A lone arginine stands out in the binding site of this target, the regulatory subunit of a CPA2-family potassium/proton antiporter from Actinomycetes. Much of the remaining site is nonpolar.

Target: MNVEISSRVLPGIGVCQEIELRDEHRIGIVTRRTGLRDLVIYDEDGDGSALSIALTDDEANAVAEILGAPQLTSRLAALQMQAEGLIVEQLPIPHDSPYARRPLGDTQVRTLTGASIVAVLRRSAAIPSPTPDFVLMPGDLVVTVGTQDAVDQVAHILAGTLNPATNPATNPAPPPGTDHRPSG

Starting binder, a 72-residue helical miniprotein: SGADKMFYYIEKFMTLQDEEVELRGNGQMSDEEISTFYSKRDSLAEAMEDGDYKEMKKLVNEMFELLNKARQ

A model of the two together, with the target as the first chain:
Amino acid sequence: MNVEISSRVLPGIGVCQEIELRDEHRIGIVTRRTGLRDLVIYDEDGDGSALSIALTDDEANAVAEILGAPQLTSRLAALQMQAEGLIVEQLPIPHDSPYARRPLGDTQVRTLTGASIVAVLRRSAAIPSPTPDFVLMPGDLVVTVGTQDAVDQVAHILAGTLNPATNPATNPAPPPGTDHRPSG
Amino acid sequence: SGADKMFYYIEKFMTLQDEEVELRGNGQMSDEEISTFYSKRDSLAEAMEDGDYKEMKKLVNEMFELLNKARQ
Repeated sequence: MNVEISSRVLPGIGVCQEIELRDEHRIGIVTRRTGLRDLVIYDEDGDGSALSIALTDDEANAVAEILGAPQLTSRLAALQMQAEGLIVEQLPIPHDSPYARRPLGDTQVRTLTGASIVAVLRRSAAIPSPTPDFVLMPGDLVVTVGTQDAVDQVAHILAGTLNPATNPATNPAPPPGTDHRPSG
Repeated sequence: SGADKMFYYIEKFMTLQDEEVELRGNGQMSDEEISTFYSKRDSLAEAMEDGDYKEMKKLVNEMFELLNKARQ
């Protein structure tokens, strides 16, 4: 659902941009010709009063950051929870990984899974598009793009564990001739 | 920075997929448009792995154009 922003020019002052909130309250931002911004809260009872608070640039930026942080977090979570198409996941290199202190290319991630490795995160630094010669270290987070199944396979590769779905010798077929389990 | 550029393209990559799912679910995309979108999607993932920012930019622009055309 989109919130409608209305704009009007205030002659000699600047531009006022307003939104109407759920309970018919209104708030506005006046951007002055100087660039300074006022936060305006309108009194709905009509004595003409509006609370107007002048903000410095730093204060306006801080308000925008505070107001936007939960929205960004919710948006990132929604993208991570999408089950269709290709997902993006951060996968750790465990301390006992067989690929710790080895080149990224040794994992054969793209060949074995179809997933793409697009970055490595190391101690808050990000290394985009690591080459196959990039040496992995314990605690690295490998940013991986692929289907959910491909990304799960990469996690198993990096951990040095067998994927039970790809080892049929350890998953024998169920006995034939019983119907005590529903299909599907 | 190079990391900031990569995260920008990751965000665009996910946004494009959300929009395609919506348009396809509404019946607004032809089979040819869907196939073209998936081919470019896969190429974009590869461009991100290869660090080819010219190709990333080109593909993102082409994919948004495809979706905008389908929306009309």

All structures and binding changes here are computed, not measured. Each candidate adds mutations to the incumbent, the best binder so far. Mutated residues are always the binder's, and the partners they touch are the target's.

Problem. In the first helix, Met6 touches Pro128, and Phe13 touches Leu86 and Val145. Tyr38, in the second, has no steady partner. How would p.Met6Phe, p.Phe13Met and p.Tyr38Arg change the interaction?

Solution. They are predicted to strengthen it, and this candidate becomes the incumbent. Phe6 reaches Val118 and Ala119 as well as Pro128, Met13 keeps only Val145, and Arg38 grazes Glu84. The ring plausibly covers more nonpolar surface, though no mutation is tested alone.

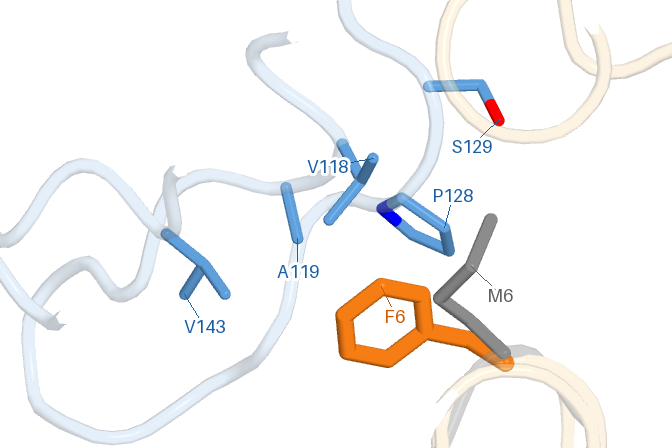
The p.Met6Phe site with target Val118, Ala119 and Pro128; old side chains are gray, new ones orange and target residues blue. Here and below, any dashes link polar atoms that lie close in one sampled model; the discussion ignores those that don't recur across predictions.

Problem. Met13 rests on Val145, Gln17 touches Gly85 and hydrogen-bonds to the Leu86 backbone, and Asp50 pairs with Arg110. After p.Met13Asn, p.Gln17Glu and p.Asp50Asn, does the binder bind more or less avidly?

Solution. Far less avidly, the prediction suggests, with no reliable placement on the target. Asparagine probably suits valine poorly, and glutamate lacks glutamine's hydrogen-bond donor.

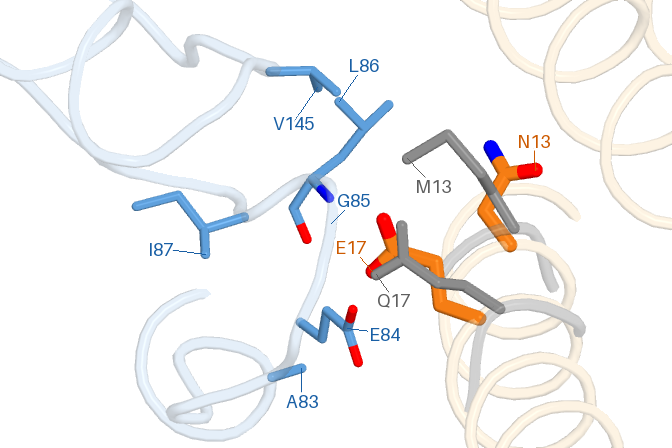
The p.Gln17Glu and p.Met13Asn sites with target Gly85, Leu86 and Val145.

Problem. Phe6 covers Val118, Ala119 and Pro128. In the second helix, Asp42 grazes Leu86 and Ala45 meets Val145. Would p.Phe6Met, p.Asp42Tyr and p.Ala45Ser help or hurt?

Solution. Hurt badly, as modelled, leaving the binding position uncertain. Removing the ring and putting a hydroxyl against valine may both cost nonpolar contact.

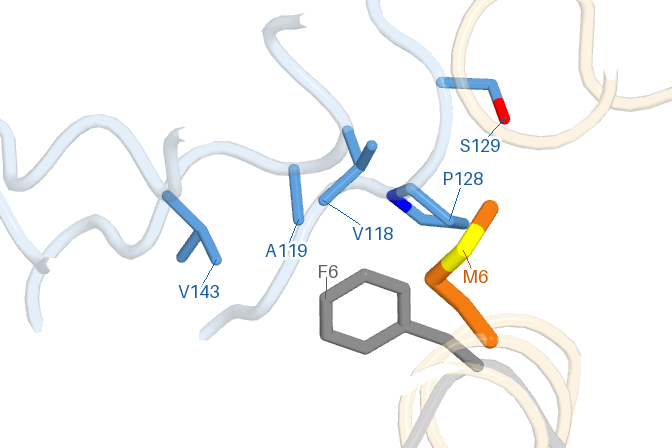
The p.Phe6Met site with target Val118, Ala119 and Pro128.

Problem. Arg41 lies against Leu86. Glu49 forms a salt bridge with Arg110, hydrogen-bonds to Ser116 and touches Ile117. With p.Arg41Lys and p.Glu49Asp, is binding tightened or loosened?

Solution. Greatly loosened, by the look of the prediction, which settles on no clear complex. Both charges survive, so reach and shape probably matter: aspartate is a carbon shorter than glutamate.

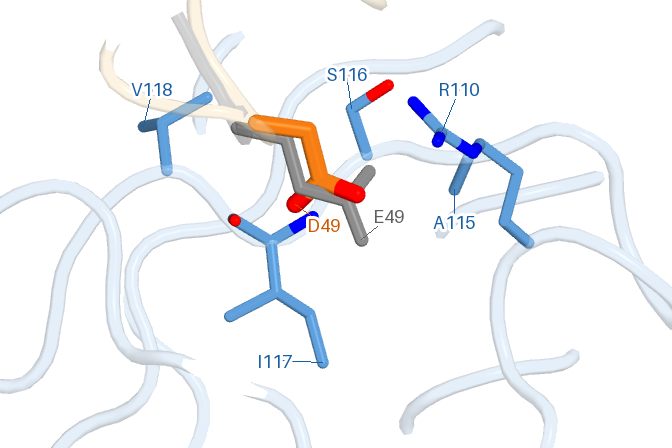
The p.Glu49Asp site with target Arg110, Ser116 and Ile117.

Problem. In the first helix, Ala3 skims Ala126, while Phe7 and Val21 have no steady partners. Is the p.Ala3Gly, p.Phe7Val, p.Val21Ala variant a poorer binder than the incumbent?

Solution. Yes, it is predicted to be far poorer, and cannot be placed with confidence. These sparse contacts do not explain that, although glycine and valine could destabilize the helix.

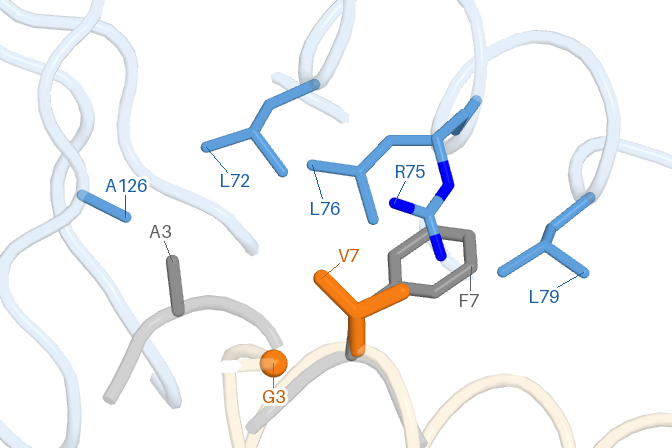
The p.Phe7Val and p.Ala3Gly sites with target Leu72, Leu76, Leu79 and Ala126.

Problem. Gln17 holds the Gly85–Leu86 loop, Val21 makes no lasting contact, and Asp50 pairs with Arg110. How would p.Gln17Trp, p.Val21His and p.Asp50Tyr change the interaction?

Solution. They are expected to weaken it greatly, and no dependable arrangement emerges. Tryptophan may be unable to reproduce glutamine's backbone hydrogen bond.

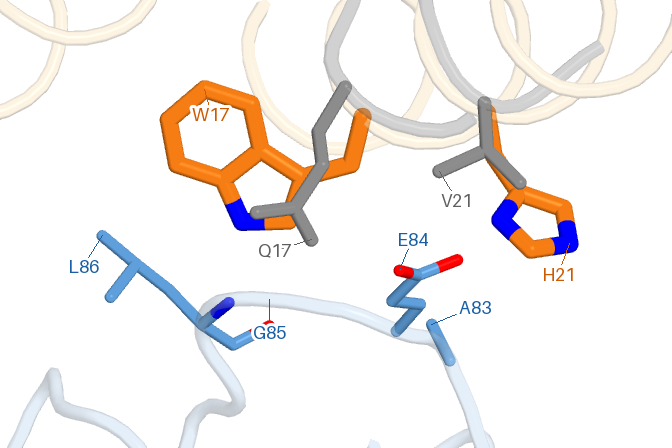
The p.Gln17Trp and p.Val21His sites with target Glu84, Gly85 and Leu86.

Problem. Met13 touches Val145, and Gln17 bonds to the Leu86 backbone. After p.Met13Ile and p.Gln17Asn, does the binder bind more or less avidly?

Solution. Much less avidly, it seems from the model, with no convincing fit. Each replacement keeps the chemistry but shortens the reach, which may leave its partner too distant.

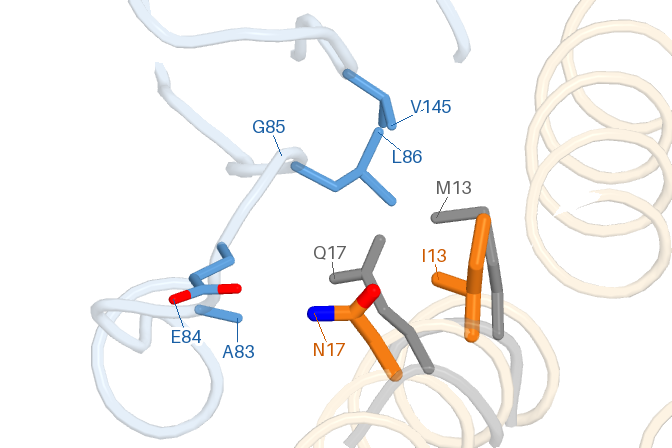
The p.Gln17Asn and p.Met13Ile sites with target Gly85, Leu86 and Val145.

Problem. Met14 sits on Val88 in a target strand, Arg41 leans on Leu86, and Asp42 brushes it. Would p.Met14Glu, p.Arg41Met and p.Asp42Arg help or hurt?

Solution. Hurt considerably, the prediction says. The binder shifts: Met41 and Arg42 contact Leu86, but Glu14 only skims Ala78 and Leu79, and Ile10 leaves Val88. A charge may be unwelcome against that valine.

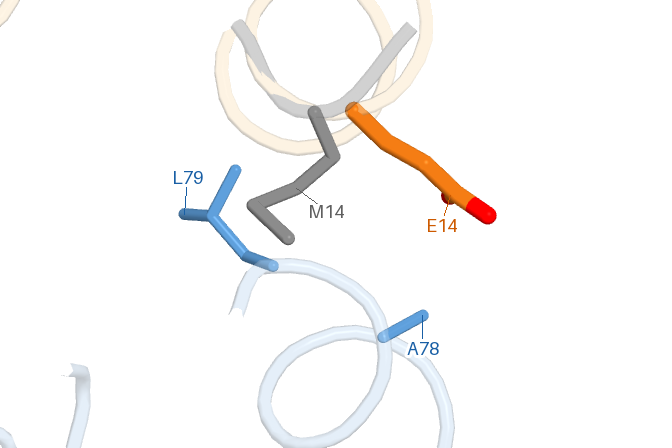
The p.Met14Glu site with target Ala78 and Leu79.

Problem. Late in the second helix, Met48 touches Val118 and bonds through its backbone to Ser129. Glu49 engages Arg110, Ser116 and Ile117, and Asp50 also pairs with Arg110. With p.Met48Tyr, p.Glu49Leu and p.Asp50Gln, is binding tightened or loosened?

Solution. Sharply loosened in the model, which finds no trustworthy complex. Leucine cannot supply Glu49's polar bonds, and tyrosine may crowd Val118.

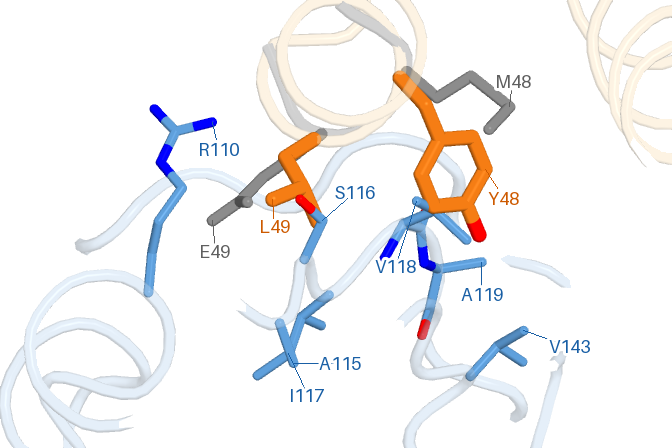
The p.Glu49Leu and p.Met48Tyr sites with target Arg110, Ser116 and Val118.

Problem. Gln17 bonds to Leu86, Asp42 grazes that leucine, and Glu49 links Arg110 and Ser116. Is the p.Gln17His, p.Asp42Val, p.Glu49Asp variant a poorer binder than the incumbent?

Solution. Yes, far poorer by prediction, with its placement unresolved. Aspartate at 49 again accompanies a loss, consistent with a need for length, but His17 or Val42 could also be responsible.

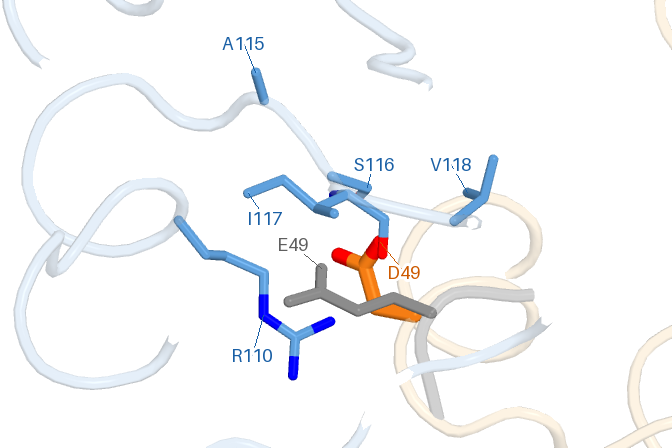
The p.Glu49Asp site beside target Arg110, Ser116 and Ile117.

Problem. Phe7 has no steady partner, Glu46 lies against Arg110, and Tyr53, in the third helix, skims Pro128. How would p.Phe7His, p.Glu46Gln and p.Tyr53Met change the interaction?

Solution. They would weaken it greatly, according to the model, which gives no secure position. The contacts offer no clear cause, though the aromatic residues might support the binder's own fold.

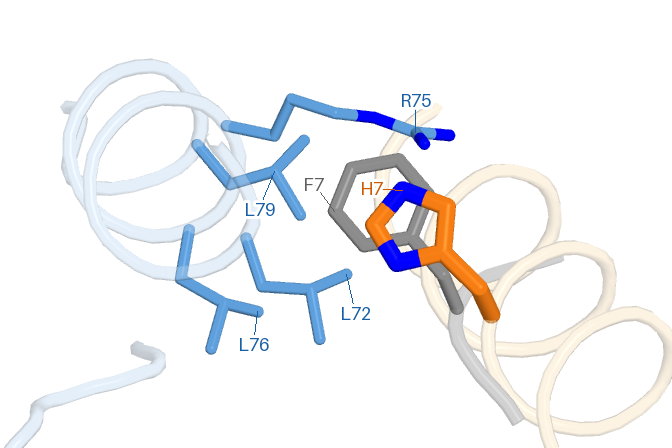
The p.Phe7His site with target Leu72, Arg75, Leu76 and Leu79.

Problem. Met14 rests on Val88, Asp18 has no regular partner, and Ala45 meets Val145. After p.Met14Gln, p.Asp18Glu and p.Ala45Val, does the binder bind more or less avidly?

Solution. More avidly, the prediction suggests, making this the incumbent. Gln14 keeps Val88 and hydrogen-bonds to the Leu86 backbone, Val45 stays on Val145, and Glu18 remains unengaged. Elsewhere, Arg24 bonds to Gln80, while Met13 leaves Val145 and Asp50 loses its salt bridge. A neutral amide may suit position 14 better than the earlier acid, and valine may fill more space than alanine.

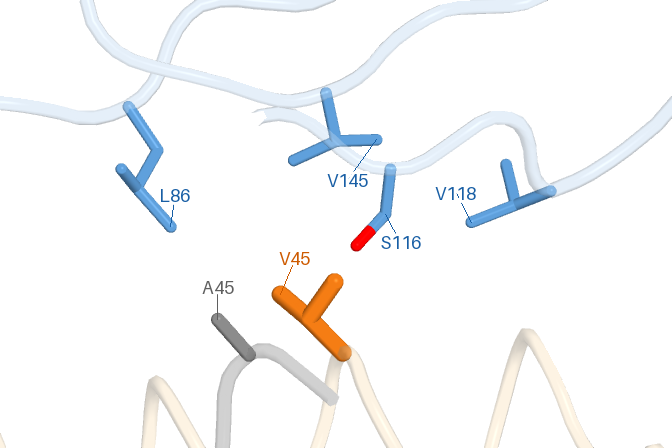
The p.Ala45Val site with target Leu86, Val118 and Val145.

Problem. Glu46 now forms a salt bridge with Arg110, while Met48 touches Val118 and bonds to Ser129. Would p.Glu46Tyr and p.Met48Leu help or hurt?

Solution. Help, as modelled, and both pass into the incumbent. Tyr46 lies against Arg110, Leu48 preserves methionine's contacts, and Met13 regains Val145. An aromatic face can suit arginine's flat, charged end, and leucine may fit Val118 more snugly. Either could account for the gain.

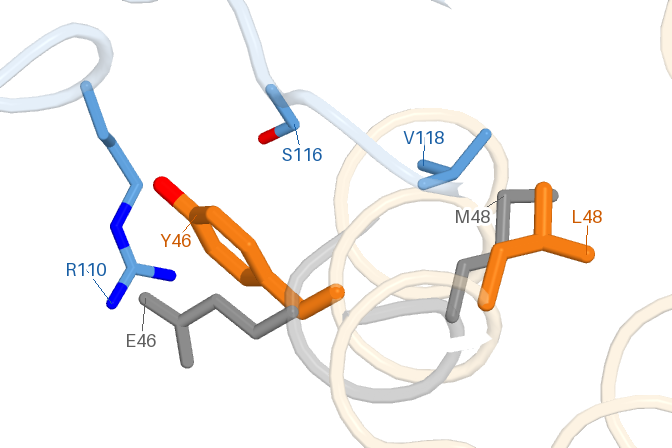
The p.Met48Leu and p.Glu46Tyr sites with target Arg110, Ser116 and Val118.

Problem. Phe6 covers Val118, Ala119 and Pro128. Gln17 touches Met81 and Gly85 and bonds to Leu86, and Arg38 now pairs with Glu84. With p.Phe6Leu, p.Gln17Leu and p.Arg38Ser, is binding tightened or loosened?

Solution. Greatly loosened, by the look of the model. Leu6 misses Val118, Leu17 keeps only Met81, and Ser38 makes a hydrogen bond in place of the salt bridge. The binder shifts off Val88 and toward Leu72, Arg75 and Leu79, perhaps because its hold on the Leu86 backbone is weakened.

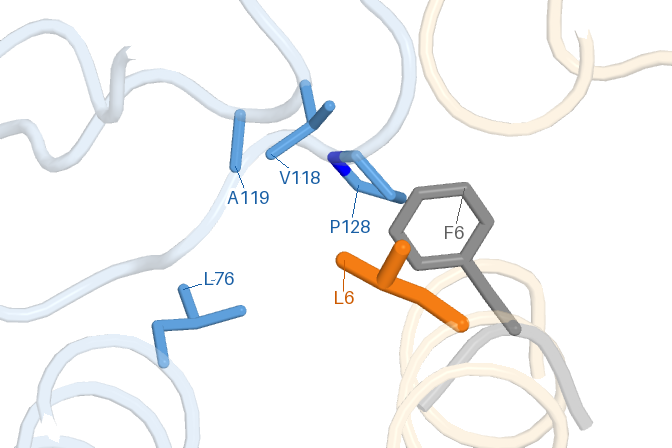
The p.Phe6Leu site with target Val118, Ala119 and Pro128.

Problem. Met13 touches Val145, Arg41 leans on Leu86, and Tyr53 brushes Pro128. Is the p.Met13Tyr, p.Arg41Leu, p.Tyr53His variant a poorer binder than the incumbent?

Solution. Yes, it is predicted to be much poorer, with no credible docking. Methionine's flexibility and arginine's length may fit this surface better than their replacements.

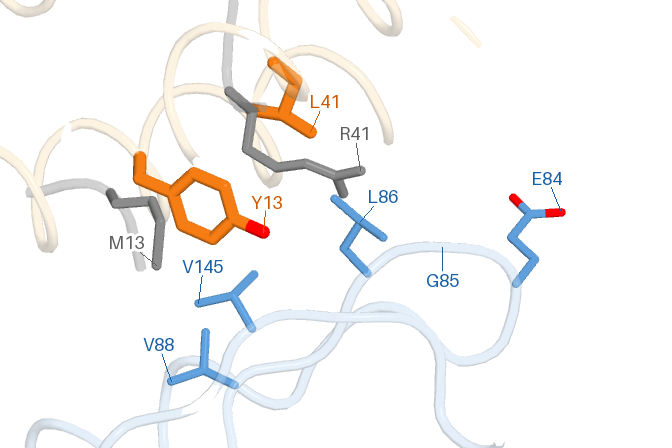
The p.Met13Tyr and p.Arg41Leu sites with target Leu86, Val88 and Val145.

The overall best carries p.Met6Phe, p.Phe13Met, p.Met14Gln, p.Asp18Glu, p.Tyr38Arg, p.Ala45Val, p.Glu46Tyr and p.Met48Leu. Its interface is modelled confidently, and its predicted binding is far better than the starting design's.

Final binder: SGADKFFYYIEKMQTLQEEEVELRGNGQMSDEEISTFRSKRDSLVYALEDGDYKEMKKLVNEMFELLNKARQ

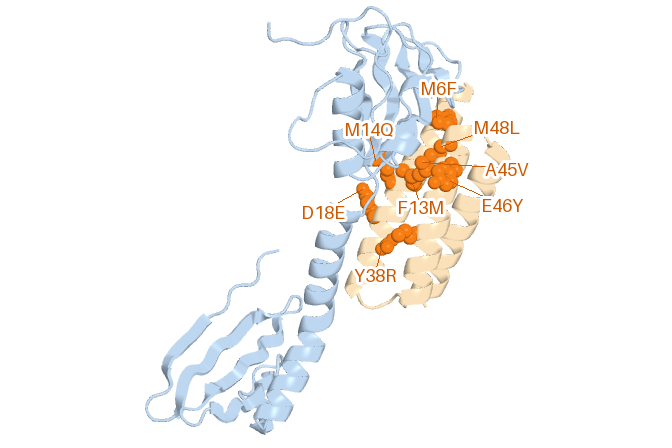
The final complex, with the target pale blue, the binder pale orange and side chains that differ from the start as orange spheres.

The predictions favor well-fitted nonpolar side chains over the target's strands: binder Phe6 on Val118, Ala119 and Pro128, Leu48 on Val118, Ile10 on Val88, and Met13 and Val45 on Val145. Near target Leu86 they favor long polar side chains, with binder Gln17 bonding to its backbone, Arg41 lying against it, Gln14 on Val88 and Arg38 pairing with Glu84. Target Arg110 is best served by the binder's aromatic Tyr46 and by Glu49, an acid long enough to reach Ser116 too.

They disfavor replacing Gln17, Arg41 or Glu49, even conservatively, as well as removing the ring at 6 or placing an acid at 14. Because mutations always came in groups, these preferences for individual positions remain inferences.